# Nanobody substitutions against a DUF3562 protein from Nonomuraea

The surface covered by the nanobody, on a DUF3562 domain-containing protein from Nonomuraea, consisted of helical stretches and the loop between them. It mixed phenylalanines, leucines and valines with arginines and acidic side chains.

Target sequence: MAGEASEVFEKQARAQIRAELTSAYGADCTPEQVLEAIDRAWSRFDQVPVREFVPLLAARFAREELRRLMAGPPAPDSA

Starting nanobody (VHH): ELQLVESGGGLVQAGGSLTVSCAASGSISSLPWMGWSRQAPGKERELVAEIFGADDISYADTVKGRFTISRDNAKNTLYLQMNSLKPEDTAMYYCAALKRNSRTGKFSLYWGQGTQVTVSG

Folding the sequences together gives this model.
């Protein structure tokens, strides 16, 4: 029961985070980039047993990934 | 295993200042994230300040302008300077950190035991 409630909680949190990040970064990032950032961030927490903070932290990491995509390192040489 | 031990909590009057510290058992310079959370009795835990990577700092709106997070990599210590304290800042303050497993890239989350901050007024 706690596992199912946690899974429902995290699924709802991911959907809300996707909507928020799409709204915040949609002018600069594609929907696929937003979704991939969320998926990568969440996957890093697969081995964390206490899940209470996972949506908050995963959202932070996803947002940071999107910010880095927009800031980017200097462009590589064009060939 | 990373161990985190908070200290410096106490009783302070409203409008006062207090610094809490978090001593880590290992290097903190390469950790992907460190932060401070707080929890008042009967309330949900709130993340109040964080350092993402080396120096990307963020604050909750409820403490922005009053709290300052910092760290001393040489001492493996994270700090939270709290100014203009209010009774609603009364809580147990917890240090937290993520550590990356270099083999898998997965995170482990570590918490300290907490230090009590009580703001009277």
């Amino acid at each position: 029961m706690a596992g199912e409630a946690s899974e429902v909680f995290e699924k709802q949190a991911r959907a809300q985070i996707r909507a928020e990040l799409t709204s915040a970064y949609g002018a600069d990032c594609t929907p696929e980039q937003v979704l991939e950032a969320i998926d990568r961030a969440w996957s890093r927490f697969d081995q964390v047993p206490v899940r209470e903070f996972v949506p908050l932290l995963a959202a932070r990491f996803a947002r940071e990934e999107l910010r880095r995509l927009m800031a980017g390192p200097p462009a590589p040489d064009s060939a | 295993e990373l161990q985190l031990v908070e200290s410096g909590g106490g009783l302070v009057q409203a409008g006062g200042s207090l610094t809490v510290s978090c001593a880590a058992s290992g290097s903190i310079s390469s950790l992907p994230w460190m932060g401070w959370s707080r929890q008042a009795p009967g309330k949900e835990r709130e993340l109040v300040a964080e350092i993402f990577g080396a120096d990307d700092i963020s604050y909750a709106d409820t403490v922005k302008g009053r709290f300052t997070i910092s760290r001393d990599n040489a001492k493996n210590t994270l700090y939270l300077q709290m100014n203009s304290l209010k009774p609603e800042d009364t809580a147990m303050y917890y240090c937290a950190a993520l550590k990356r497993n270099s083999r898998t890239g997965k995170f482990s989350l570590y918490w300290g035991q907490g230090t009590q901050v009580t703001v009277s007024g």

All structures and binding effects described here were computed, and none was measured. Residues are numbered sequentially along each chain, without an antibody numbering scheme. Each round modified the running best, initially the starting nanobody, and was compared with it.

## Round 1: G105A

The predicted verdict on G105A was an equivalent binder. Gly105, in the binder's CDR3 loop, only grazed target Arg44, and alanine did the same. The added methyl group seemed to be tolerated without contributing, and it was not kept.

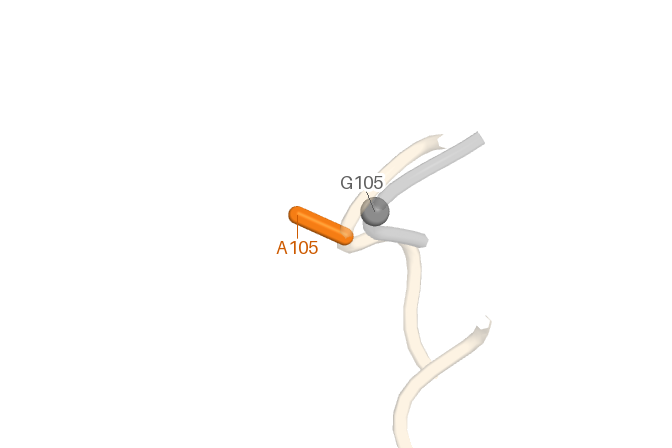
G105A, with the old residue in gray and the new in orange; target residues, blue in the close-ups, are too distant to appear here. Each close-up shows one of several predicted models, with close polar atoms joined by dashes; a bond that most other predictions lack is treated as absent in the text.

## Round 2: M34I, F52W and F107L

With M34I, F52W and F107L, the binder's engagement with the target was predicted to be greatly impaired. In the binder, Phe52 of CDR2 had rested against target Arg60, Phe61 and Glu64. Phe107 of CDR3 had lain against target Arg44, Phe45 and Phe61, with a backbone-to-backbone hydrogen bond to Arg44. Met34 of CDR1 had no consistent contact.

The variant could not be placed reliably and was dropped. Reshaping two aromatic side chains may have spoiled the fit, but no single substitution could be blamed.

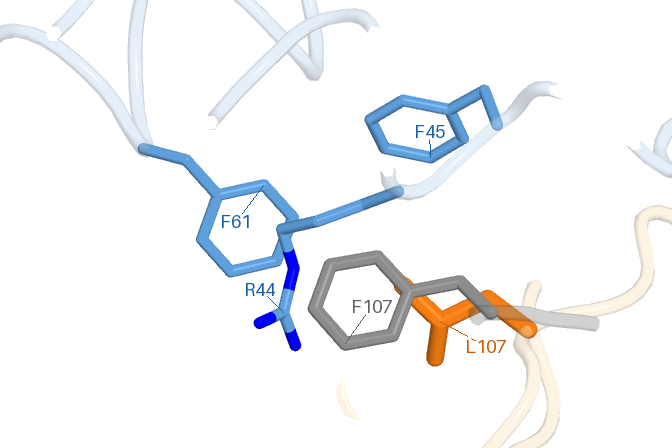
F107L beside target Arg44, Phe45 and Phe61.

## Round 3: L98V, K106Q and F107L

According to the model, L98V, K106Q and F107L, all in CDR3, probably lowered affinity. Binder Leu98 had touched target Phe45 and Phe61, as had Phe107. Binder Lys106 had formed a salt bridge with target Asp46, hydrogen-bonded to the Ser43 backbone and leaned on Arg44 and Gln47.

No dependable pose emerged, so reduced hydrophobic bulk and a lost charge pair were only plausible causes. The starting design stayed.

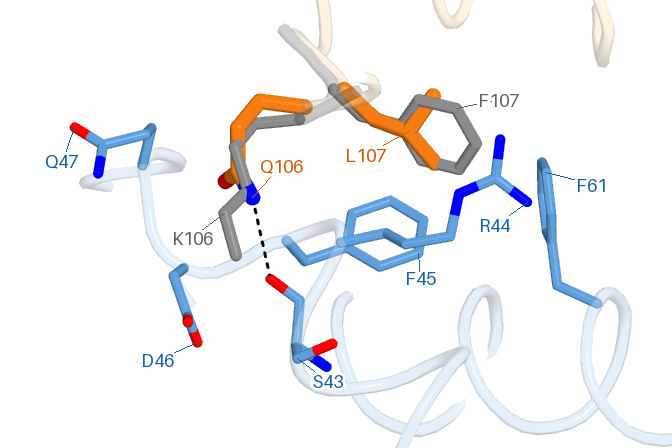
F107L and K106Q with target Ser43 through Gln47 and Phe61.

## Round 4: R100W

The computed reading of R100W was probably no real difference in affinity. Arg100, in the binder's CDR3, had placed a positive charge near target Arg44. Tryptophan removed that charge and lay against the arginine. Although this looked chemically favorable, it brought no clear benefit and was not retained.

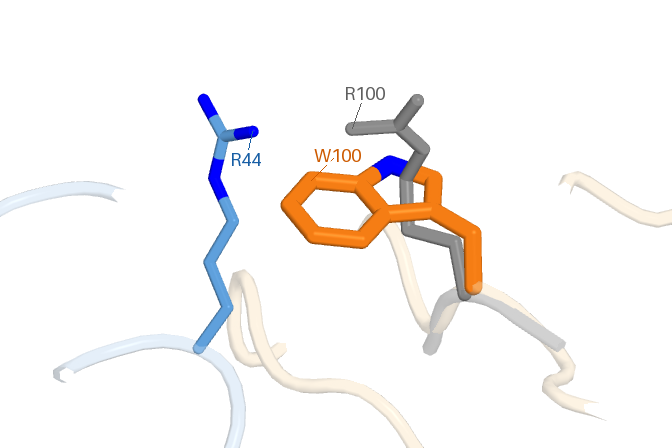
R100W next to target Arg44.

## Round 5: F52M

Relative to the running best, F52M made a better predicted binder. Methionine at this CDR2 position touched target Arg60, Phe61 and Glu64, just as phenylalanine had, so those contacts did not explain the gain. A flexible side chain may have settled more easily among them. The variant became the running best.

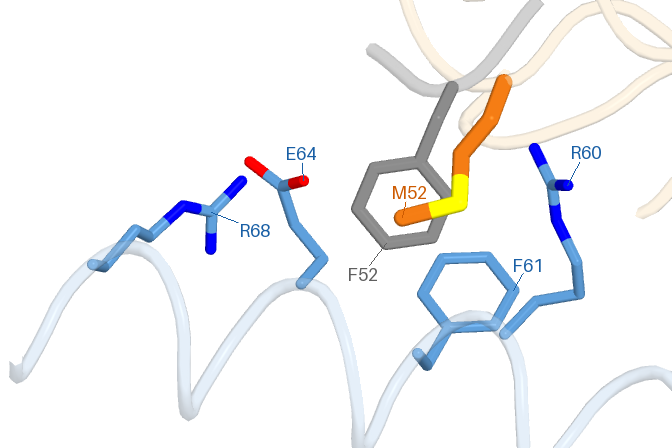
F52M among target Arg60, Phe61, Glu64 and Arg68.

## Round 6: M52K, D56K and L109D

Together, M52K, D56K and L109D greatly weakened modelled binding. In the running best, binder Asp56 of CDR2 formed salt bridges with target Arg60 and Arg67, though it also lay near Glu64. Binder Met52 touched target Arg60, Phe61 and Glu64, and Leu109 of CDR3 covered target Val48.

The variant had no reliable pose and was discarded. Lysines near arginines, or a carboxylate against valine, could each have been costly.

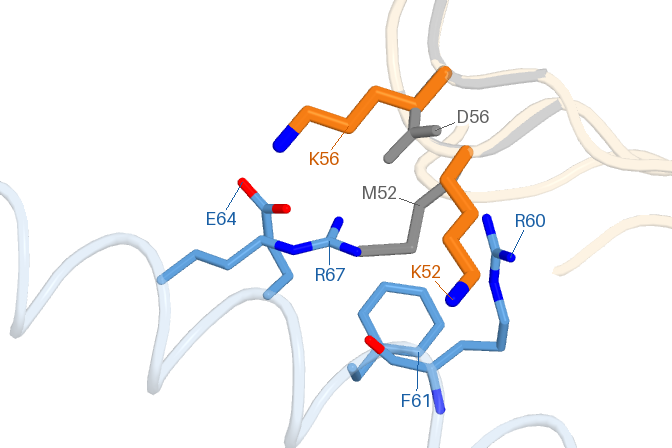
M52K and D56K laid onto the earlier design's pose, near target Arg60, Phe61, Glu64 and Arg67.

## Round 7: S58Y and L109Y

For S58Y with L109Y, the computed verdict was an improved binder. In the binder's CDR2, Ser58 had hydrogen-bonded to target Arg60, whereas tyrosine packed against it. Binder Tyr109 kept leucine's contact with target Val48 and also reached Val50.

Elsewhere, binder Trp111 shifted from target Phe53 to Val50, while binder Trp33 and Leu47 lost target Phe61 and Leu56, respectively. The larger rings probably covered more surface, though their separate contributions were unknown. Both were carried forward.

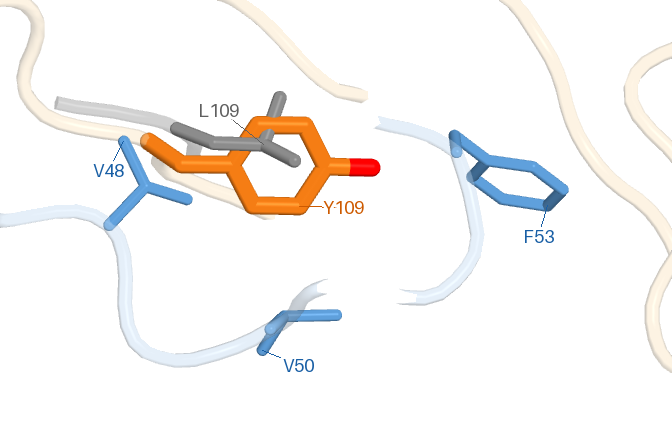
L109Y with target Val48, Val50 and Phe53.

## Round 8: D56S and F107A

Once the binder took on D56S and F107A, its expected engagement was severely impaired. Binder Asp56 by then only brushed target Arg67, while Phe107 still nestled against target Arg44, Phe45 and Phe61. Removing the ring was therefore the likelier cause, although the substitutions came together and yielded no trustworthy pose. Neither was kept.

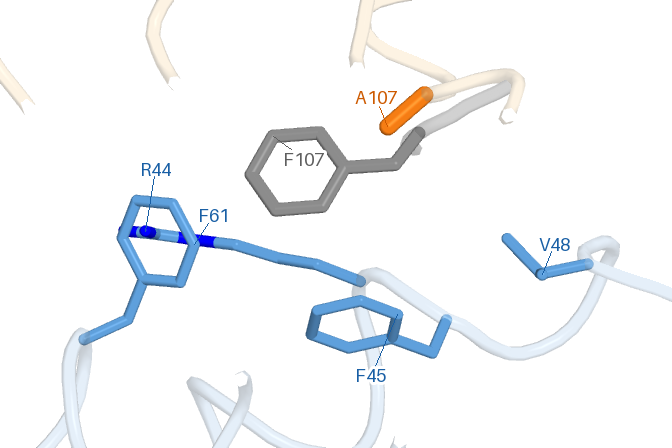
F107A laid onto the earlier design's pose, with target Arg44, Phe45, Val48 and Phe61.

## Round 9: M52F, D56E and R100E

In the model, M52F, D56E and R100E probably boosted affinity. Binder Glu100 replaced a like-charge pairing with a salt bridge to target Arg44. Binder Glu56, one methylene longer than aspartate, bridged to target Arg67, although it also approached the negative Glu64. The restored Phe52 kept methionine's partners.

Binder Leu47 also regained target Leu56, and the Gly105 backbone hydrogen-bonded to target Arg44. Better charge matching was a reasonable explanation, but the credit belonged to the set, which became the running best.

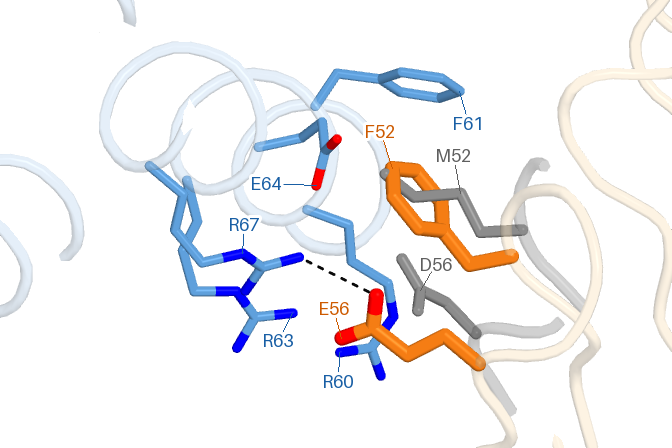
M52F and D56E facing target Arg60, Phe61, Arg63, Glu64 and Arg67.

## Round 10: E100G

For E100G, the prediction read as probably no real change in affinity. Glycine gave up the salt bridge to target Arg44 and made no lasting contact of its own. That bridge thus appeared dispensable, perhaps because water competes well for surface charges. The running best retained Glu100.

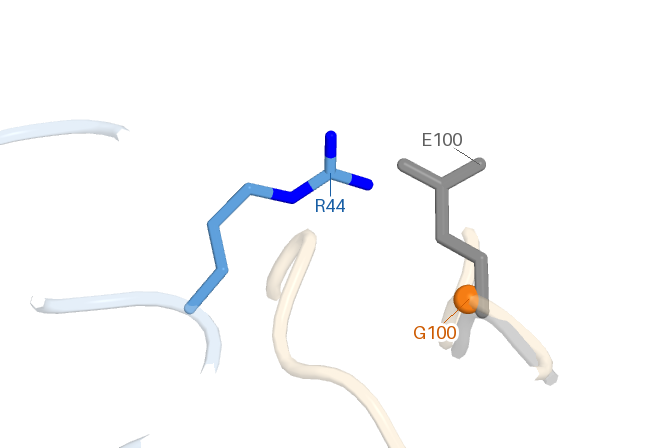
E100G near target Arg44.

## Round 11: F107R

Compared with the running best, F107R made a far poorer predicted binder. The binder's phenylalanine had fitted against target Arg44, Phe45 and Phe61, and with arginine no convincing pose was found. This rejected substitution isolated the importance of position 107. A positive charge presumably suited neither the nonpolar rings nor the neighboring target arginine.

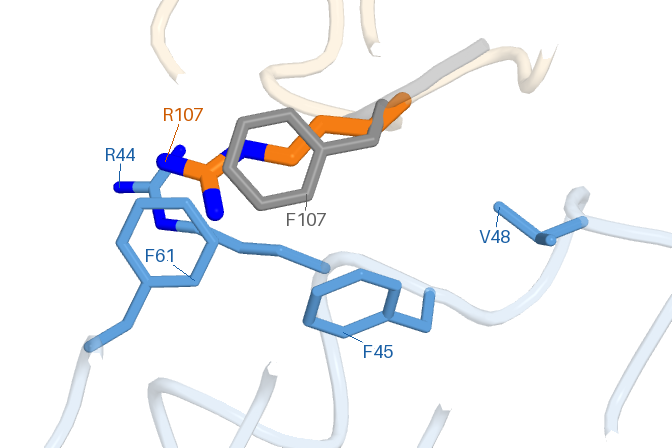
F107R with target Arg44, Phe45, Val48 and Phe61.

## Round 12: E56D, L98V and F107L

Introducing E56D, L98V and F107L sharply weakened computed binding. Binder Asp56 lost the bridge to target Arg67 but stayed near Glu64. Binder Val98 held target Phe61 and lost Phe45, while Leu107 kept phenylalanine's partners and backbone hydrogen bond.

In the binder's framework, Ser37 and Leu47 left target Phe53, and Arg45 lost its salt bridge to target Glu52. New contacts from binder Trp33, Leu47 and Tyr58 did not compensate. The smaller side chains may have shifted the whole binder, and none was adopted.

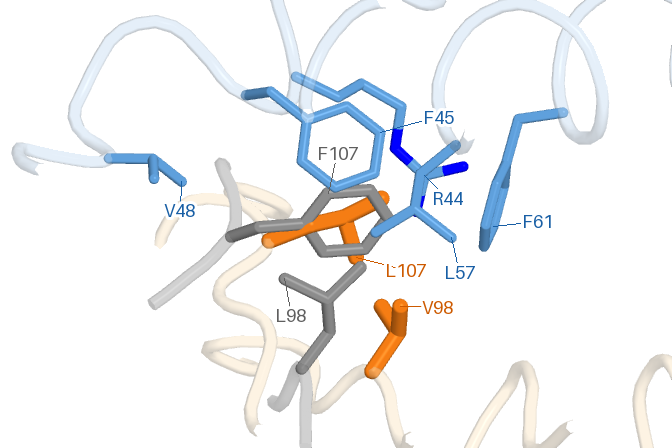
F107L and L98V among target Arg44, Phe45, Val48, Leu57 and Phe61.

## Round 13: E50I and Y109I

The modelled verdict on E50I with Y109I was a badly impaired binder. Glu50, in the binder's CDR2, had both packed against and charge-paired with target Arg60, whereas isoleucine merely skimmed Leu57. Binder Ile109 touched target Val48 but no longer Val50.

Binder Glu56 picked up target Arg60, but binder Pro32, Ser37 and Arg45 lost contacts. Losing the original charge pair, covering less of the loop, or both could have explained the drop. The running best stood.

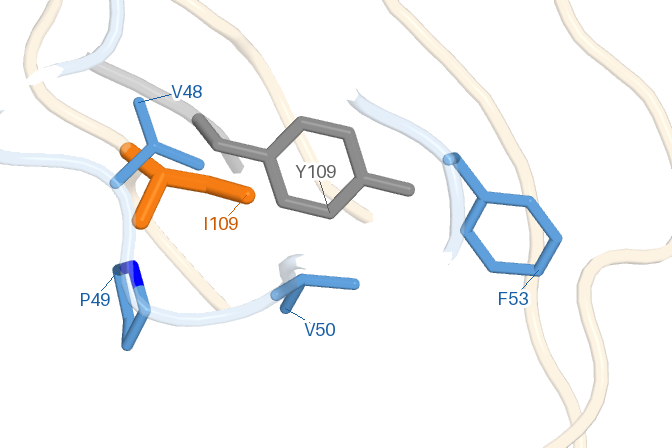
Y109I beside target Val48, Pro49, Val50 and Phe53.

## Round 14: E100Q, G105V and K106S

With E100Q, G105V and K106S, engagement was expected to be impaired. Binder Gln100 traded the salt bridge to target Arg44 for a hydrogen bond, and Val105 kept the backbone bond to that residue. Binder Ser106 lost lysine's bridge to target Asp46 and its bond to Ser43, leaving only glancing contacts.

Since positions 100 and 105 had tolerated other substitutions, K106S was the leading suspect, though never tested alone. The variant was set aside.

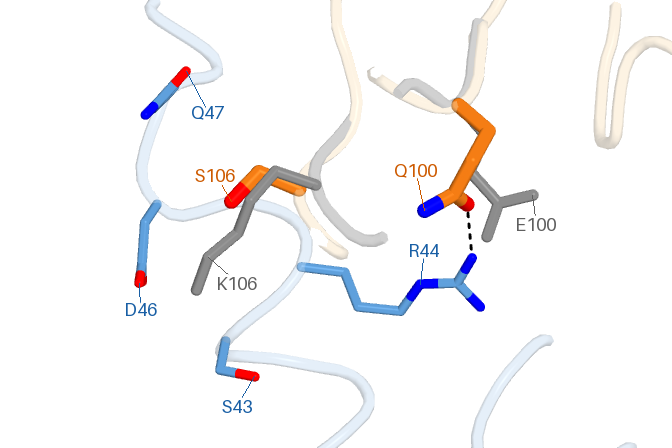
K106S and E100Q with target Ser43, Arg44, Asp46 and Gln47.

## Round 15: F52W and Y109L

By the model's estimate, F52W and Y109L probably lowered affinity. Binder Trp52 kept target Arg60 and Phe61 but exchanged Glu64 for Leu57, and binder Leu109 lost target Val50. Target Arg60 switched its salt bridge from binder Glu50 to Glu56, and binder Pro32 left target Phe61.

The bulky indole may have displaced its neighbors, but its effect could not be separated from losing the tyrosine. Neither substitution was kept.

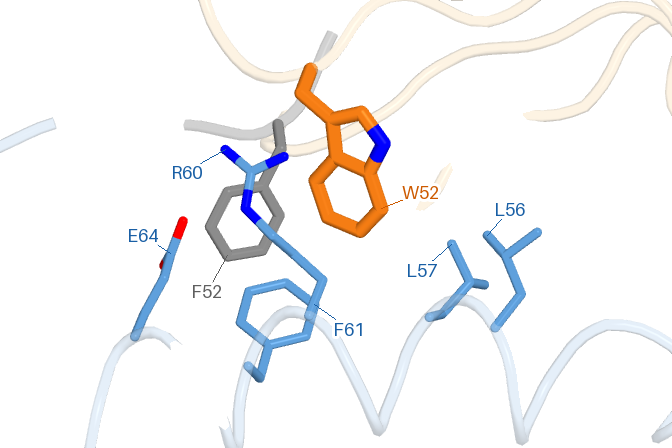
F52W among target Leu56, Leu57, Arg60, Phe61 and Glu64.

## Round 16: Y58V and F107N

The prediction for Y58V with F107N pointed to a large loss in affinity. Binder Tyr58 had lain against target Arg60, and Phe107 against target Arg44, Phe45 and Phe61. The variant could not be positioned with confidence and was rejected. A small polar amide probably replaced the phenyl ring poorly, and losing the tyrosine may have added to the cost.

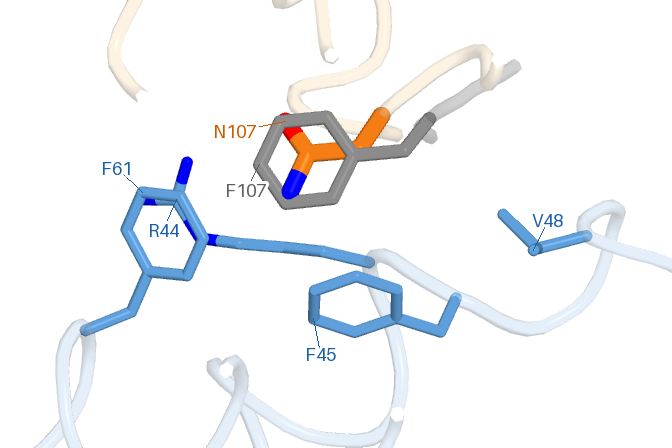
F107N near target Arg44, Phe45, Val48 and Phe61.

## The resulting design: D56E, S58Y, R100E and L109Y

The best design overall came from round 9. It carried D56E, S58Y, R100E and L109Y, with position 52 back at phenylalanine. It was predicted to bind far better than the start, and its interface was modelled with confidence.

Final sequence: ELQLVESGGGLVQAGGSLTVSCAASGSISSLPWMGWSRQAPGKERELVAEIFGADEIYYADTVKGRFTISRDNAKNTLYLQMNSLKPEDTAMYYCAALKENSRTGKFSYYWGQGTQVTVSG

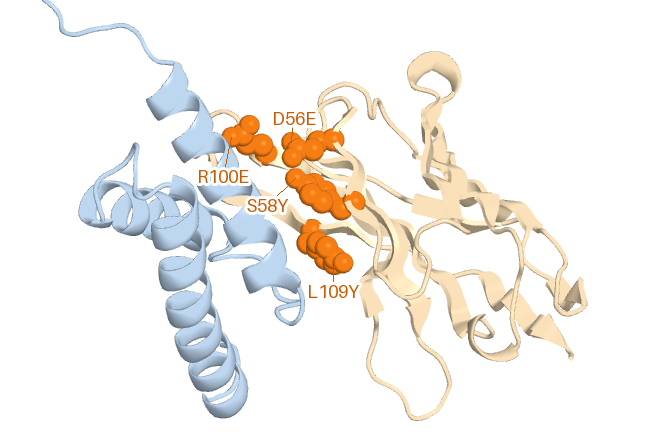
The final complex, with the target pale blue, the binder pale orange and side chains that differ from the start as orange spheres.

## What this target wanted from a binder

The predictions most clearly favored phenylalanine at binder position 107, against target Arg44, Phe45 and Phe61. Every variant that replaced it fared worse, even with leucine. On evidence from combined substitutions, they also favored binder Leu98 beside it, Tyr109 across target Val48 and Val50, and Tyr58 against target Arg60.

Around that packing, the favored designs matched charges: binder Glu50 with target Arg60, Glu56 with target Arg67, and Lys106 with target Asp46. Binder position 52 accommodated phenylalanine or methionine, position 100 was permissive, and position 105 accepted alanine.

The predictions argued against small, polar or charged residues at binder position 107. Less directly, they disfavored shortening positions 98 or 106, losing the acid at 50 or the ring at 109, tryptophan at 52, and lysines in CDR2 facing the target's arginines.